# Tuning a nanobody against the protease Prp

The nanobody covers one face of a helix, along with the neighboring strands and loops, on the ribosomal processing cysteine protease Prp from Ferroacidibacillus organovorans. This surface mixes small, nonpolar side chains with polar and charged ones. All structures and binding outcomes here are computational predictions, not experimental measurements.

Target sequence: MIRVTVTRNENQTIERVVVSGHAGAGPLGFDLVCAGVSTLVVTCVNSIERLTGLHLNEVERDGYVRFDVPQSRDAQLLAEGMLIGVQDMEREYGAHITLRTMGKNK

Starting nanobody: QVQLVESGGGLVQPGGSLRLSCVDSRSGILPALYNWYRQAPGKERELVAALIFGFGANYADSVKGRFTISRDNAKNTVYLQMRDLKPEDTAVYYCNLKGSPFDRDGPWGQGTQVTVSS

Structure prediction before any mutation:
Amino acid sequence: MIRVTVTRNENQTIERVVVSGHAGAGPLGFDLVCAGVSTLVVTCVNSIERLTGLHLNEVERDGYVRFDVPQSRDAQLLAEGMLIGVQDMEREYGAHITLRTMGKNK
Amino acid sequence: QVQLVESGGGLVQPGGSLRLSCVDSRSGILPALYNWYRQAPGKERELVAALIFGFGANYADSVKGRFTISRDNAKNTVYLQMRDLKPEDTAVYYCNLKGSPFDRDGPWGQGTQVTVSS
Repeated sequence: MIRVTVTRNENQTIERVVVSGHAGAGPLGFDLVCAGVSTLVVTCVNSIERLTGLHLNEVERDGYVRFDVPQSRDAQLLAEGMLIGVQDMEREYGAHITLRTMGKNK
Repeated sequence: QVQLVESGGGLVQPGGSLRLSCVDSRSGILPALYNWYRQAPGKERELVAALIFGFGANYADSVKGRFTISRDNAKNTVYLQMRDLKPEDTAVYYCNLKGSPFDRDGPWGQGTQVTVSS
């Protein structure tokens, strides 16, 4: 199971994204779904850094990645674009992907 | 521009260990996929390990439990830790870093030779 958890601020902007799951733990084709989600995440992180110069403080380890999304308009737009991609993949691969939104305590 | 440089190969006895390294001299691009391939004389190049960013690793059945792919937290270096080496592991080993699963696997560098023989 691939889990994507989005933490949103009071104003509904994206604060943090957490992605978890393990390659090789699922049925046939699951690793391709993992690679697809990984491509979306990597593209988002790279695009924000290259296009805005801002850093996302990403942490990556086996079966886990977390990154903060800067509050700039451009970073927010790119992260929302990534989430649309995840939602589309969830629609097609709902047995393998769960997208969840959480509120941040301030 | 220098891209990927494999190193760490050598001659080792059966049962021995080696750690291969792959250094990407280009900065600023985070790959989605980190792969190790090998090619023995007269055989096709085969994928032996793949690390998927955020999701961990997959291995060919022939190396599962003996090989471990990993990467440095600085994201510039990928490793293949090989243990319990066997004569059939003898090959040239190549790394490949991809931005997506659809990127081409090549072009290939020189690789690093691993020879397992008594």

Numbering is sequential along each chain rather than by an antibody scheme. All mutations are in the nanobody, and Prp residues are marked as the target's. Each candidate is compared with the parent sequence, the best so far, which stays in place unless a candidate beats it.

## Isoleucine 29 to phenylalanine, proline 31 to phenylalanine, isoleucine 52 to threonine

The calculation strongly disfavors this candidate and cannot place it reliably. In the parent, Ile29 and Pro31 of CDR1 only graze target Asn46 and Val42, while Ile52 of CDR2 rests against target Cys34. Two new rings may crowd the helix, and threonine offers less nonpolar surface.

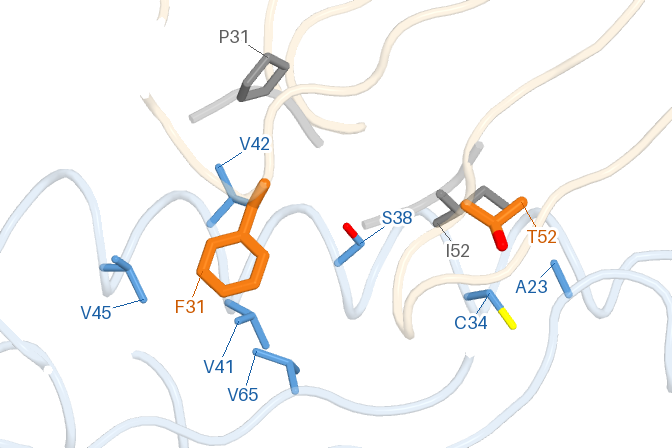
Isoleucine 52 to threonine and proline 31 to phenylalanine are overlaid on the parent's pose near target Cys34 and Val42, with old side chains gray, new ones orange and target residues blue. Throughout, dashed lines are the polar contacts of just the one model drawn; some don't hold up in repeat predictions, and the text doesn't count them.

## Isoleucine 29 to arginine, proline 31 to valine

Predicted binding is much stronger, and this becomes the parent sequence. Where isoleucine hardly met the target, Arg29 forms salt bridges with target Glu49 and Glu58. Val31, like the proline, only brushes target Val42. Binder Leu30 gains packing on target Val45 and Glu58, although framework Arg71 loses its salt bridge to target Glu60. Charge pairing is the likeliest explanation, but removing the proline may also help.

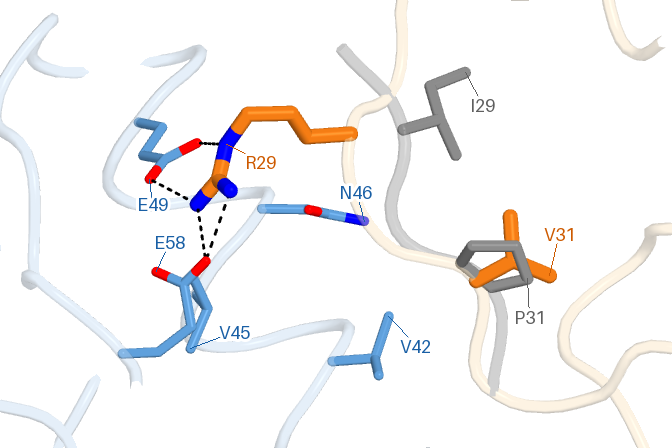
Isoleucine 29 to arginine and proline 31 to valine appear with target Val42, Glu49 and Glu58.

## Leucine 33 to phenylalanine, phenylalanine 53 to tyrosine

Predicted binding is essentially unchanged, so the parent stays. Phe33 in CDR1 reaches target Ala35, where leucine made no lasting contact. Tyr53 in CDR2 keeps the old ring's contacts and adds target Val41 and a hydrogen bond to target Glu58. However, binder Arg29 loses both salt bridges and sits near the like-charged target Arg50, perhaps cancelling the gains.

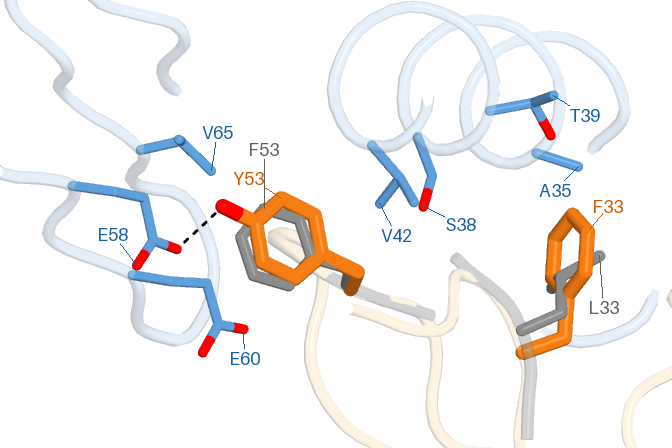
Phenylalanine 53 to tyrosine and leucine 33 to phenylalanine are shown with target Ala35, Val42 and Glu58.

## Leucine 30 to tyrosine, phenylalanine 55 to arginine, asparagine 58 to aspartate

These mutations are expected to hurt badly, and no dependable pose emerges. The parent's Phe55, in CDR2, fills a pocket lined by target Ile2, Val19, Gly21, His22, Cys34, Val37 and Ser38, probably a poor home for a charge. Leu30's packing on the helix and Asn58's on target Leu28 are also at stake.

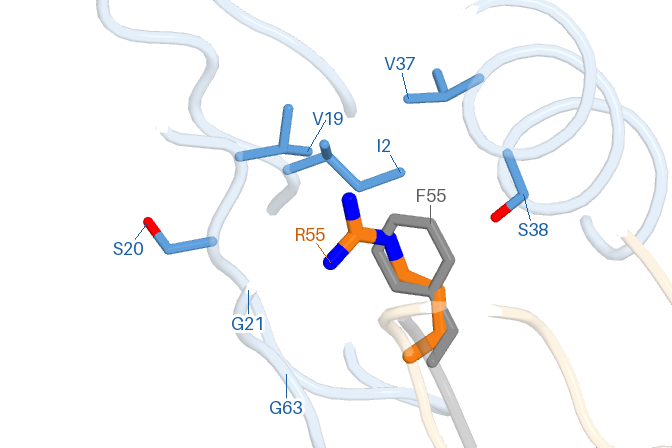
Phenylalanine 55 to arginine is drawn among target Ile2, Val19 and Val37.

## Valine 31 to proline, tyrosine 34 to serine, glycine 99 to glutamate

The modelled interface deteriorates sharply. Glu99 in CDR3 gains a backbone hydrogen bond to target Thr39, while neither Pro31 nor Ser34 holds a contact. Binder Leu30 loses its packing on target Val42 and Val45 and its backbone bond to target Asn46, suggesting that CDR1 has shifted on the helix.

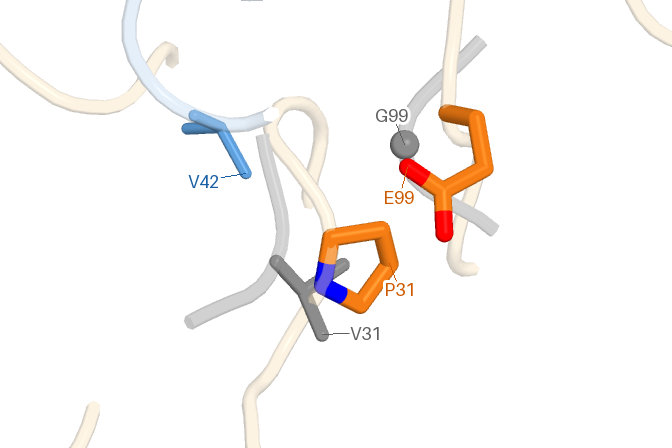
Glycine 99 to glutamate and valine 31 to proline appear with target Val42.

## Phenylalanine 55 to leucine, alanine 57 to glycine, tyrosine 59 to phenylalanine

This set is computed to be very unfavorable, leaving the binding mode uncertain. The parent's Ala57 and Tyr59 make little or no contact, so suspicion falls on position 55. Leucine is hydrophobic but may be too small to replace the ring.

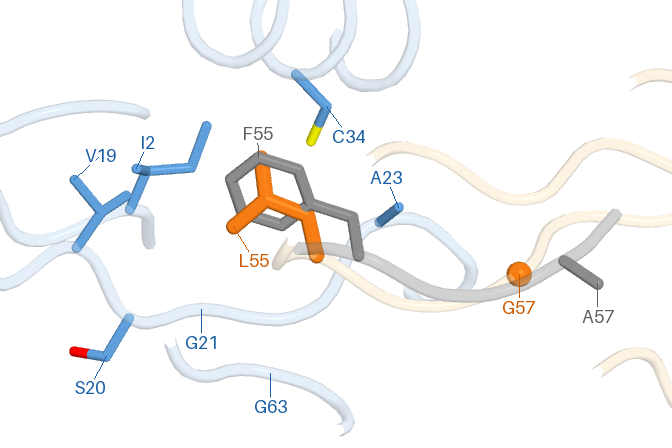
Phenylalanine 55 to leucine and alanine 57 to glycine are shown near target Ile2, Val19 and Cys34.

## Phenylalanine 53 to tyrosine, phenylalanine 55 to glutamate, proline 101 to asparagine

Predicted binding is far weaker. Glu55 hydrogen-bonds to target His22 and still touches target Cys34, but gives up the rest of the pocket, and binder Ala32 loses its backbone bond to target Ser38. Tyr53 again reaches target Glu58, and Asn101 newly meets target Phe30. These gains apparently cannot offset the lost nonpolar packing.

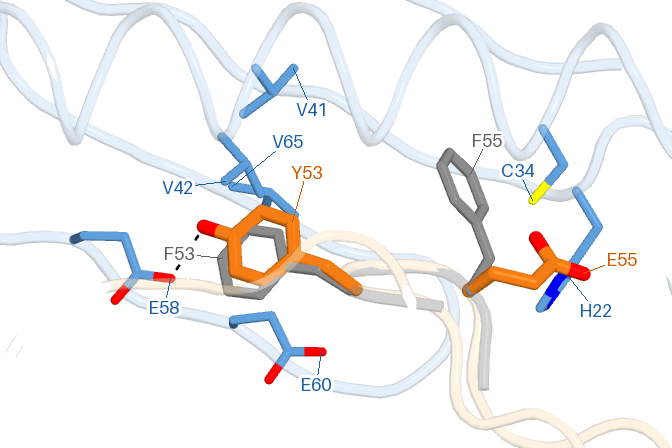
Phenylalanine 55 to glutamate and phenylalanine 53 to tyrosine appear with target His22, Cys34 and Glu58.

## Glycine 28 to proline, phenylalanine 53 to tyrosine

The calculation disfavors this pair. Pro28 loses glycine's faint contact with target Arg50, and Tyr53 simply reproduces phenylalanine's contacts. That explains little, though proline may constrain CDR1 awkwardly.

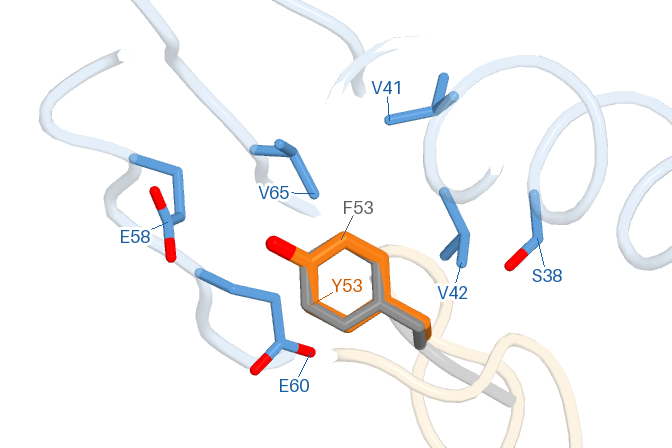
Phenylalanine 53 to tyrosine is drawn beside target Ser38, Val42, Glu60 and Val65.

## Leucine 30 to isoleucine, phenylalanine 53 to isoleucine, asparagine 58 to aspartate

The candidate is heavily disfavored by the calculation, which finds no convincing placement. Isoleucine branches close to the backbone and may fit the helix less well than Leu30, or cover target Val42, Glu60 and Val65 less well than Phe53. Asp58 also adds charge beside target Leu28.

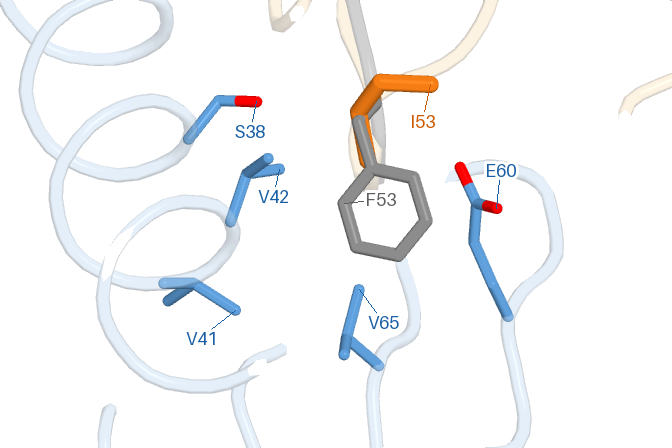
Phenylalanine 53 to isoleucine is shown with target Val42, Glu60 and Val65.

## Leucine 33 to phenylalanine, tyrosine 34 to serine, phenylalanine 53 to tyrosine

The modelled interface improves, and all three mutations enter the parent sequence. Phe33 adds packing on target Ala35, Tyr53 preserves the old ring's contacts, and binder Arg29 keeps its salt bridges, though Leu30 and Ala32 lose some packing. Only Ser34 distinguishes this from the earlier neutral pair, so it appears to help in this setting. Neither it nor the tyrosine it replaces holds a target contact, which suggests an indirect effect.

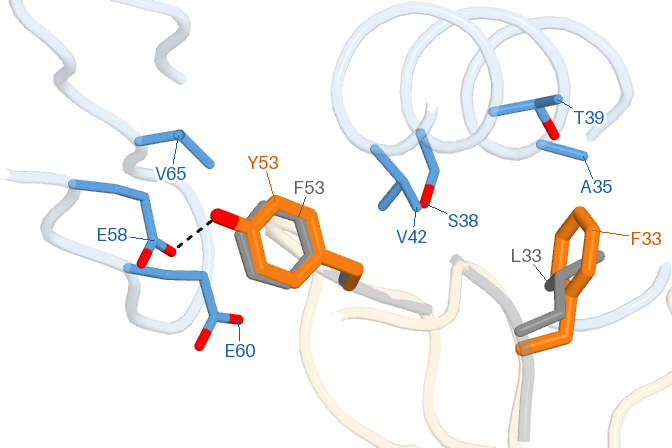
Phenylalanine 53 to tyrosine and leucine 33 to phenylalanine appear with target Ala35, Ser38 and Val42.

## Phenylalanine 33 to tyrosine, phenylalanine 55 to tyrosine, glycine 56 to isoleucine

Predicted binding is much weaker, with no trustworthy pose. The new hydroxyls fall where the parent's rings meet target Ala35 and the largely nonpolar pocket. Ile56 adds bulk where glycine skims target Leu28 and Asp62. Any of these could be responsible.

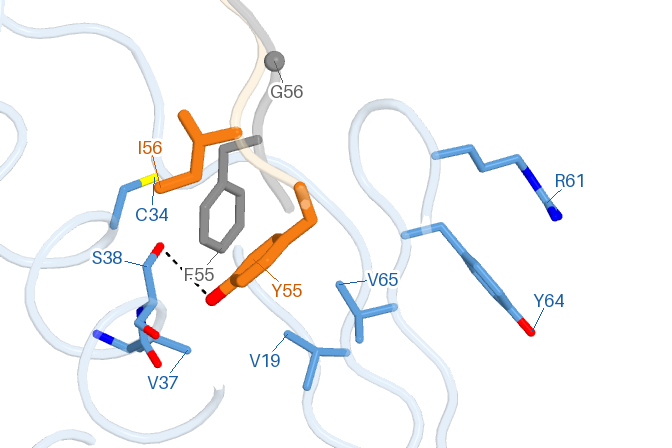
Phenylalanine 55 to tyrosine and glycine 56 to isoleucine are drawn near target Cys34, Val37 and Tyr64.

## Glycine 54 to methionine, phenylalanine 55 to isoleucine

Together these are computed to be highly unfavorable. Met54 gains packing on target Val19, Val37, Tyr64 and Val65 but loses glycine's backbone bond to target Tyr64. Of the pocket residues, Ile55 touches only target Cys34. Bulk next door does not seem to substitute for the ring.

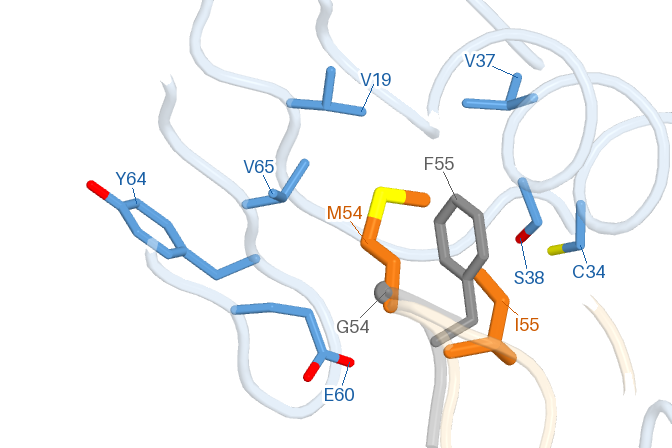
Phenylalanine 55 to isoleucine and glycine 54 to methionine appear with target Val19, Cys34 and Tyr64.

## Phenylalanine 33 to leucine, alanine 50 to aspartate, glycine 54 to leucine

The modelled interface deteriorates markedly. Leu33 still meets target Ala35, and Asp50 in CDR2 newly contacts target Leu28 and Gly29. Leu54 reaches target Val19, Val41 and Val65 but loses the backbone bonds to target Glu60 and Tyr64. A side chain here probably disturbs the close backbone pairing that glycine allows.

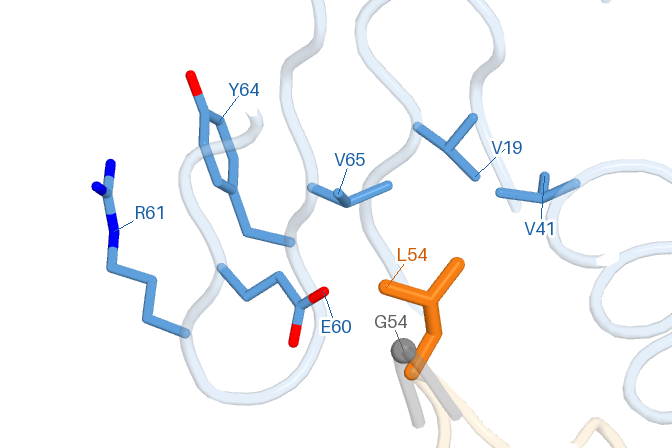
Glycine 54 to leucine is shown among target Val19, Glu60, Tyr64 and Val65.

## Phenylalanine 33 to tyrosine, alanine 50 to glycine, phenylalanine 55 to isoleucine

This combination is expected to hurt greatly. Tyr33 retains the contact with target Ala35, and position 50 stays clear of the target. Ile55 gains a backbone bond to target Gly63 but again packs only against target Cys34, making the vacated pocket the likeliest cause.

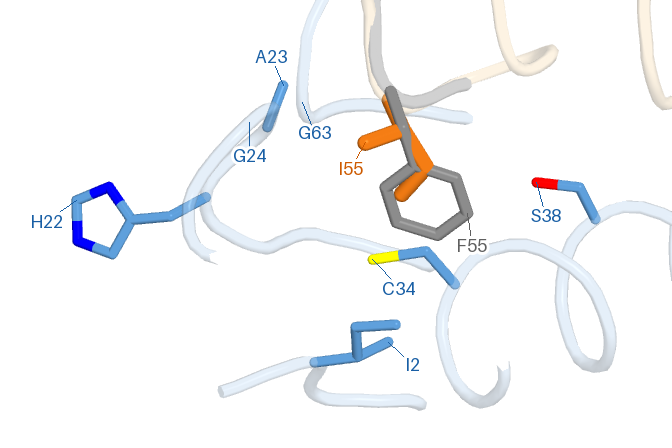
Phenylalanine 55 to isoleucine is drawn with target Ile2, Cys34 and Gly63.

## Leucine 30 to glycine, phenylalanine 55 to proline, asparagine 58 to tyrosine

The calculation strongly disfavors the candidate and leaves its position unresolved. Glycine removes the side chain that covers target Val42 and Val45, proline removes the pocket's ring, and tyrosine may crowd target Leu28.

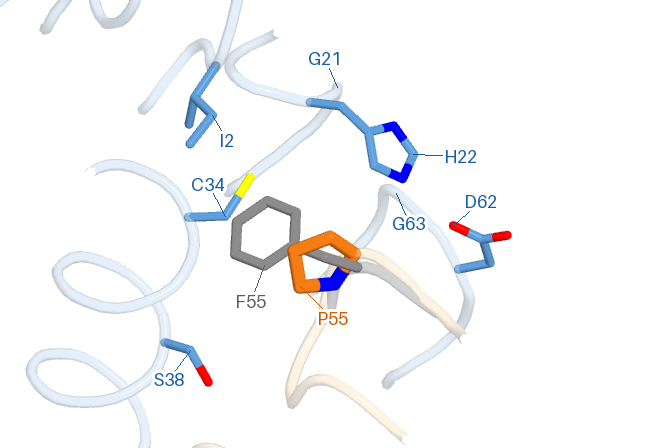
Phenylalanine 55 to proline is overlaid on the parent's pose near target Ile2, His22 and Cys34.

## Arginine 29 to lysine, alanine 32 to methionine, serine 100 to proline

Predicted binding weakens substantially. Lys29 touches target Glu49 and bonds through its backbone to target Asn46, but forms neither salt bridge, so charge alone may not suffice. Met32 trades alanine's packing and backbone bond at target Ser38 for contacts with target Thr39 and Val42. Pro100 drops serine's hydrogen bond to target Gly29.

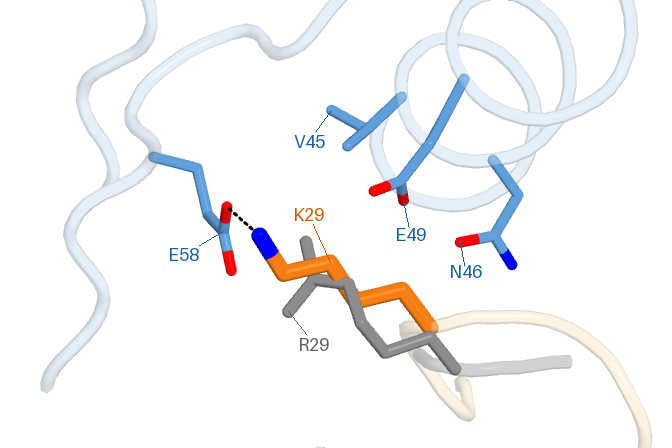
Arginine 29 to lysine appears with target Asn46, Glu49 and Glu58.

## Phenylalanine 33 to leucine, glycine 56 to glutamine, serine 100 to isoleucine

These mutations are computed to be very unfavorable. Leu33 keeps target Ala35, and Gln56 engages target Asp62 more closely than glycine did. Ile100 loses the bond to target Gly29, and binder Phe55 no longer packs on target Ser38. These modest changes do not readily explain so large a drop.

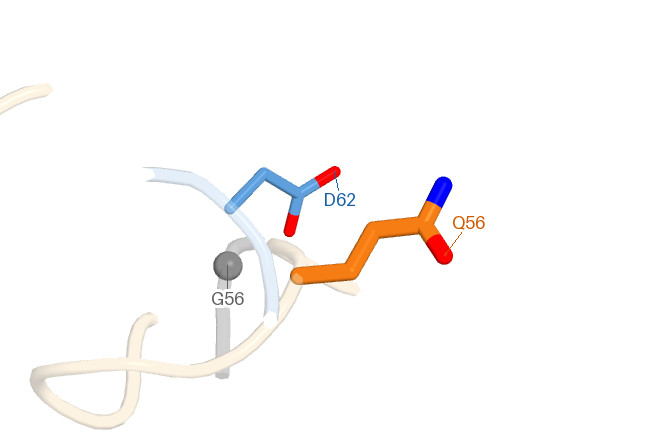
Glycine 56 to glutamine is shown beside target Asp62.

## Arginine 29 to isoleucine, tyrosine 53 to phenylalanine, aspartate 105 to glycine

Predicted binding is weaker. Phe53 matches tyrosine's contacts, and position 105 in CDR3 has none with either residue. Ile29 gives up the salt bridges to target Glu49 and Glu58, which supports the inference that arginine matters here.

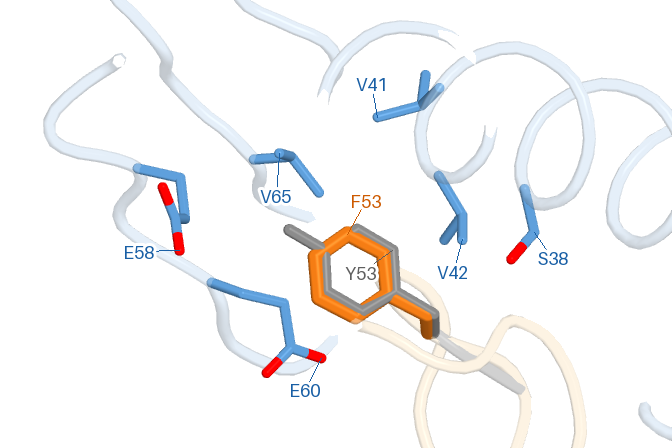
Tyrosine 53 to phenylalanine is drawn with target Val42, Glu60 and Val65.

## Glycine 28 to serine, alanine 50 to proline, serine 100 to aspartate

The calculation favors this candidate, and it replaces the parent sequence. Ser28 packs against target Asn46, which glycine only grazed, and hydrogen-bonds to target Arg50. Pro50 gains contact with target Gly29, and binder Phe102 with target Phe30. Asp100 loses serine's bond to target Gly29, so that bond appears dispensable. No single mutation can be credited.

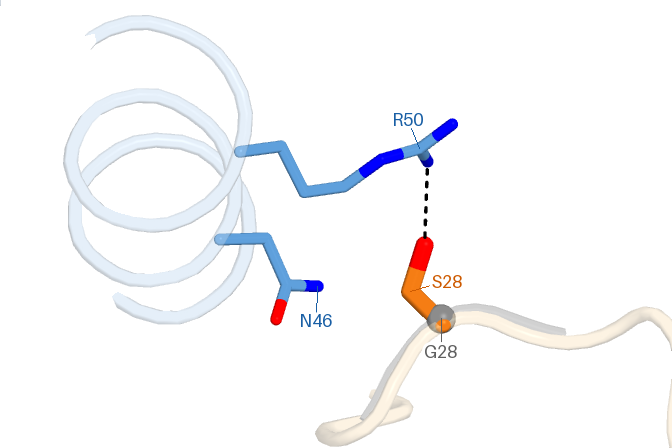
Glycine 28 to serine appears with target Asn46 and Arg50.

## The resulting design

That last candidate is the best overall, with a confidently modelled interface and much stronger predicted binding than the start. It carries the mutations to Ser28, Arg29, Val31, Phe33, Ser34, Pro50, Tyr53 and Asp100.

Final nanobody: QVQLVESGGGLVQPGGSLRLSCVDSRSSRLVAFSNWYRQAPGKERELVAPLIYGFGANYADSVKGRFTISRDNAKNTVYLQMRDLKPEDTAVYYCNLKGDPFDRDGPWGQGTQVTVSS

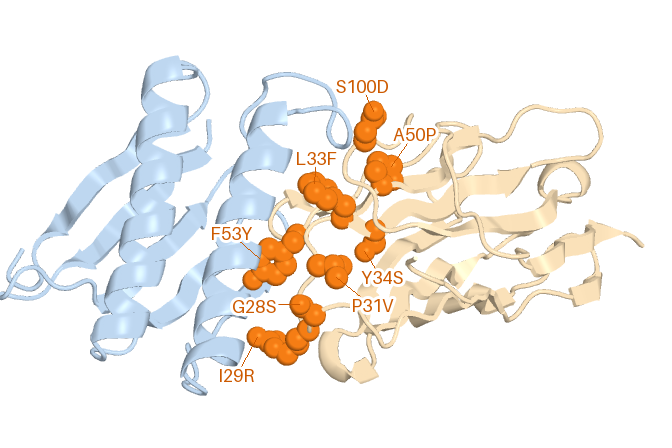
The final complex shows the target in pale blue, the binder in pale orange and the side chains that differ from the start as orange spheres.

## What Prp wants from a binder

Because the mutations come in groups, these preferences are inferences. In CDR2, the predictions favor phenylalanine at binder position 55, filling the pocket by target Ile2, Cys34 and Val37. They favor glycine at 54, for backbone bonds to target Glu60, Gly63 and Tyr64, and an aromatic ring at 53, over target Val42 and Val65.

In CDR1, they favor arginine at 29 to pair with target Glu49 and Glu58, leucine at 30 against the helix, and a small alanine at 32 beside target Ser38. Serine at 28, phenylalanine at 33, serine at 34 and proline at 50 belong to favored combinations.

The calculation disfavors every candidate that replaces binder Phe55, Leu30 or Arg29, or puts a side chain on Gly54 or Gly56. It argues against gaining new contacts at the cost of the filled pocket or the backbone bonds beside it.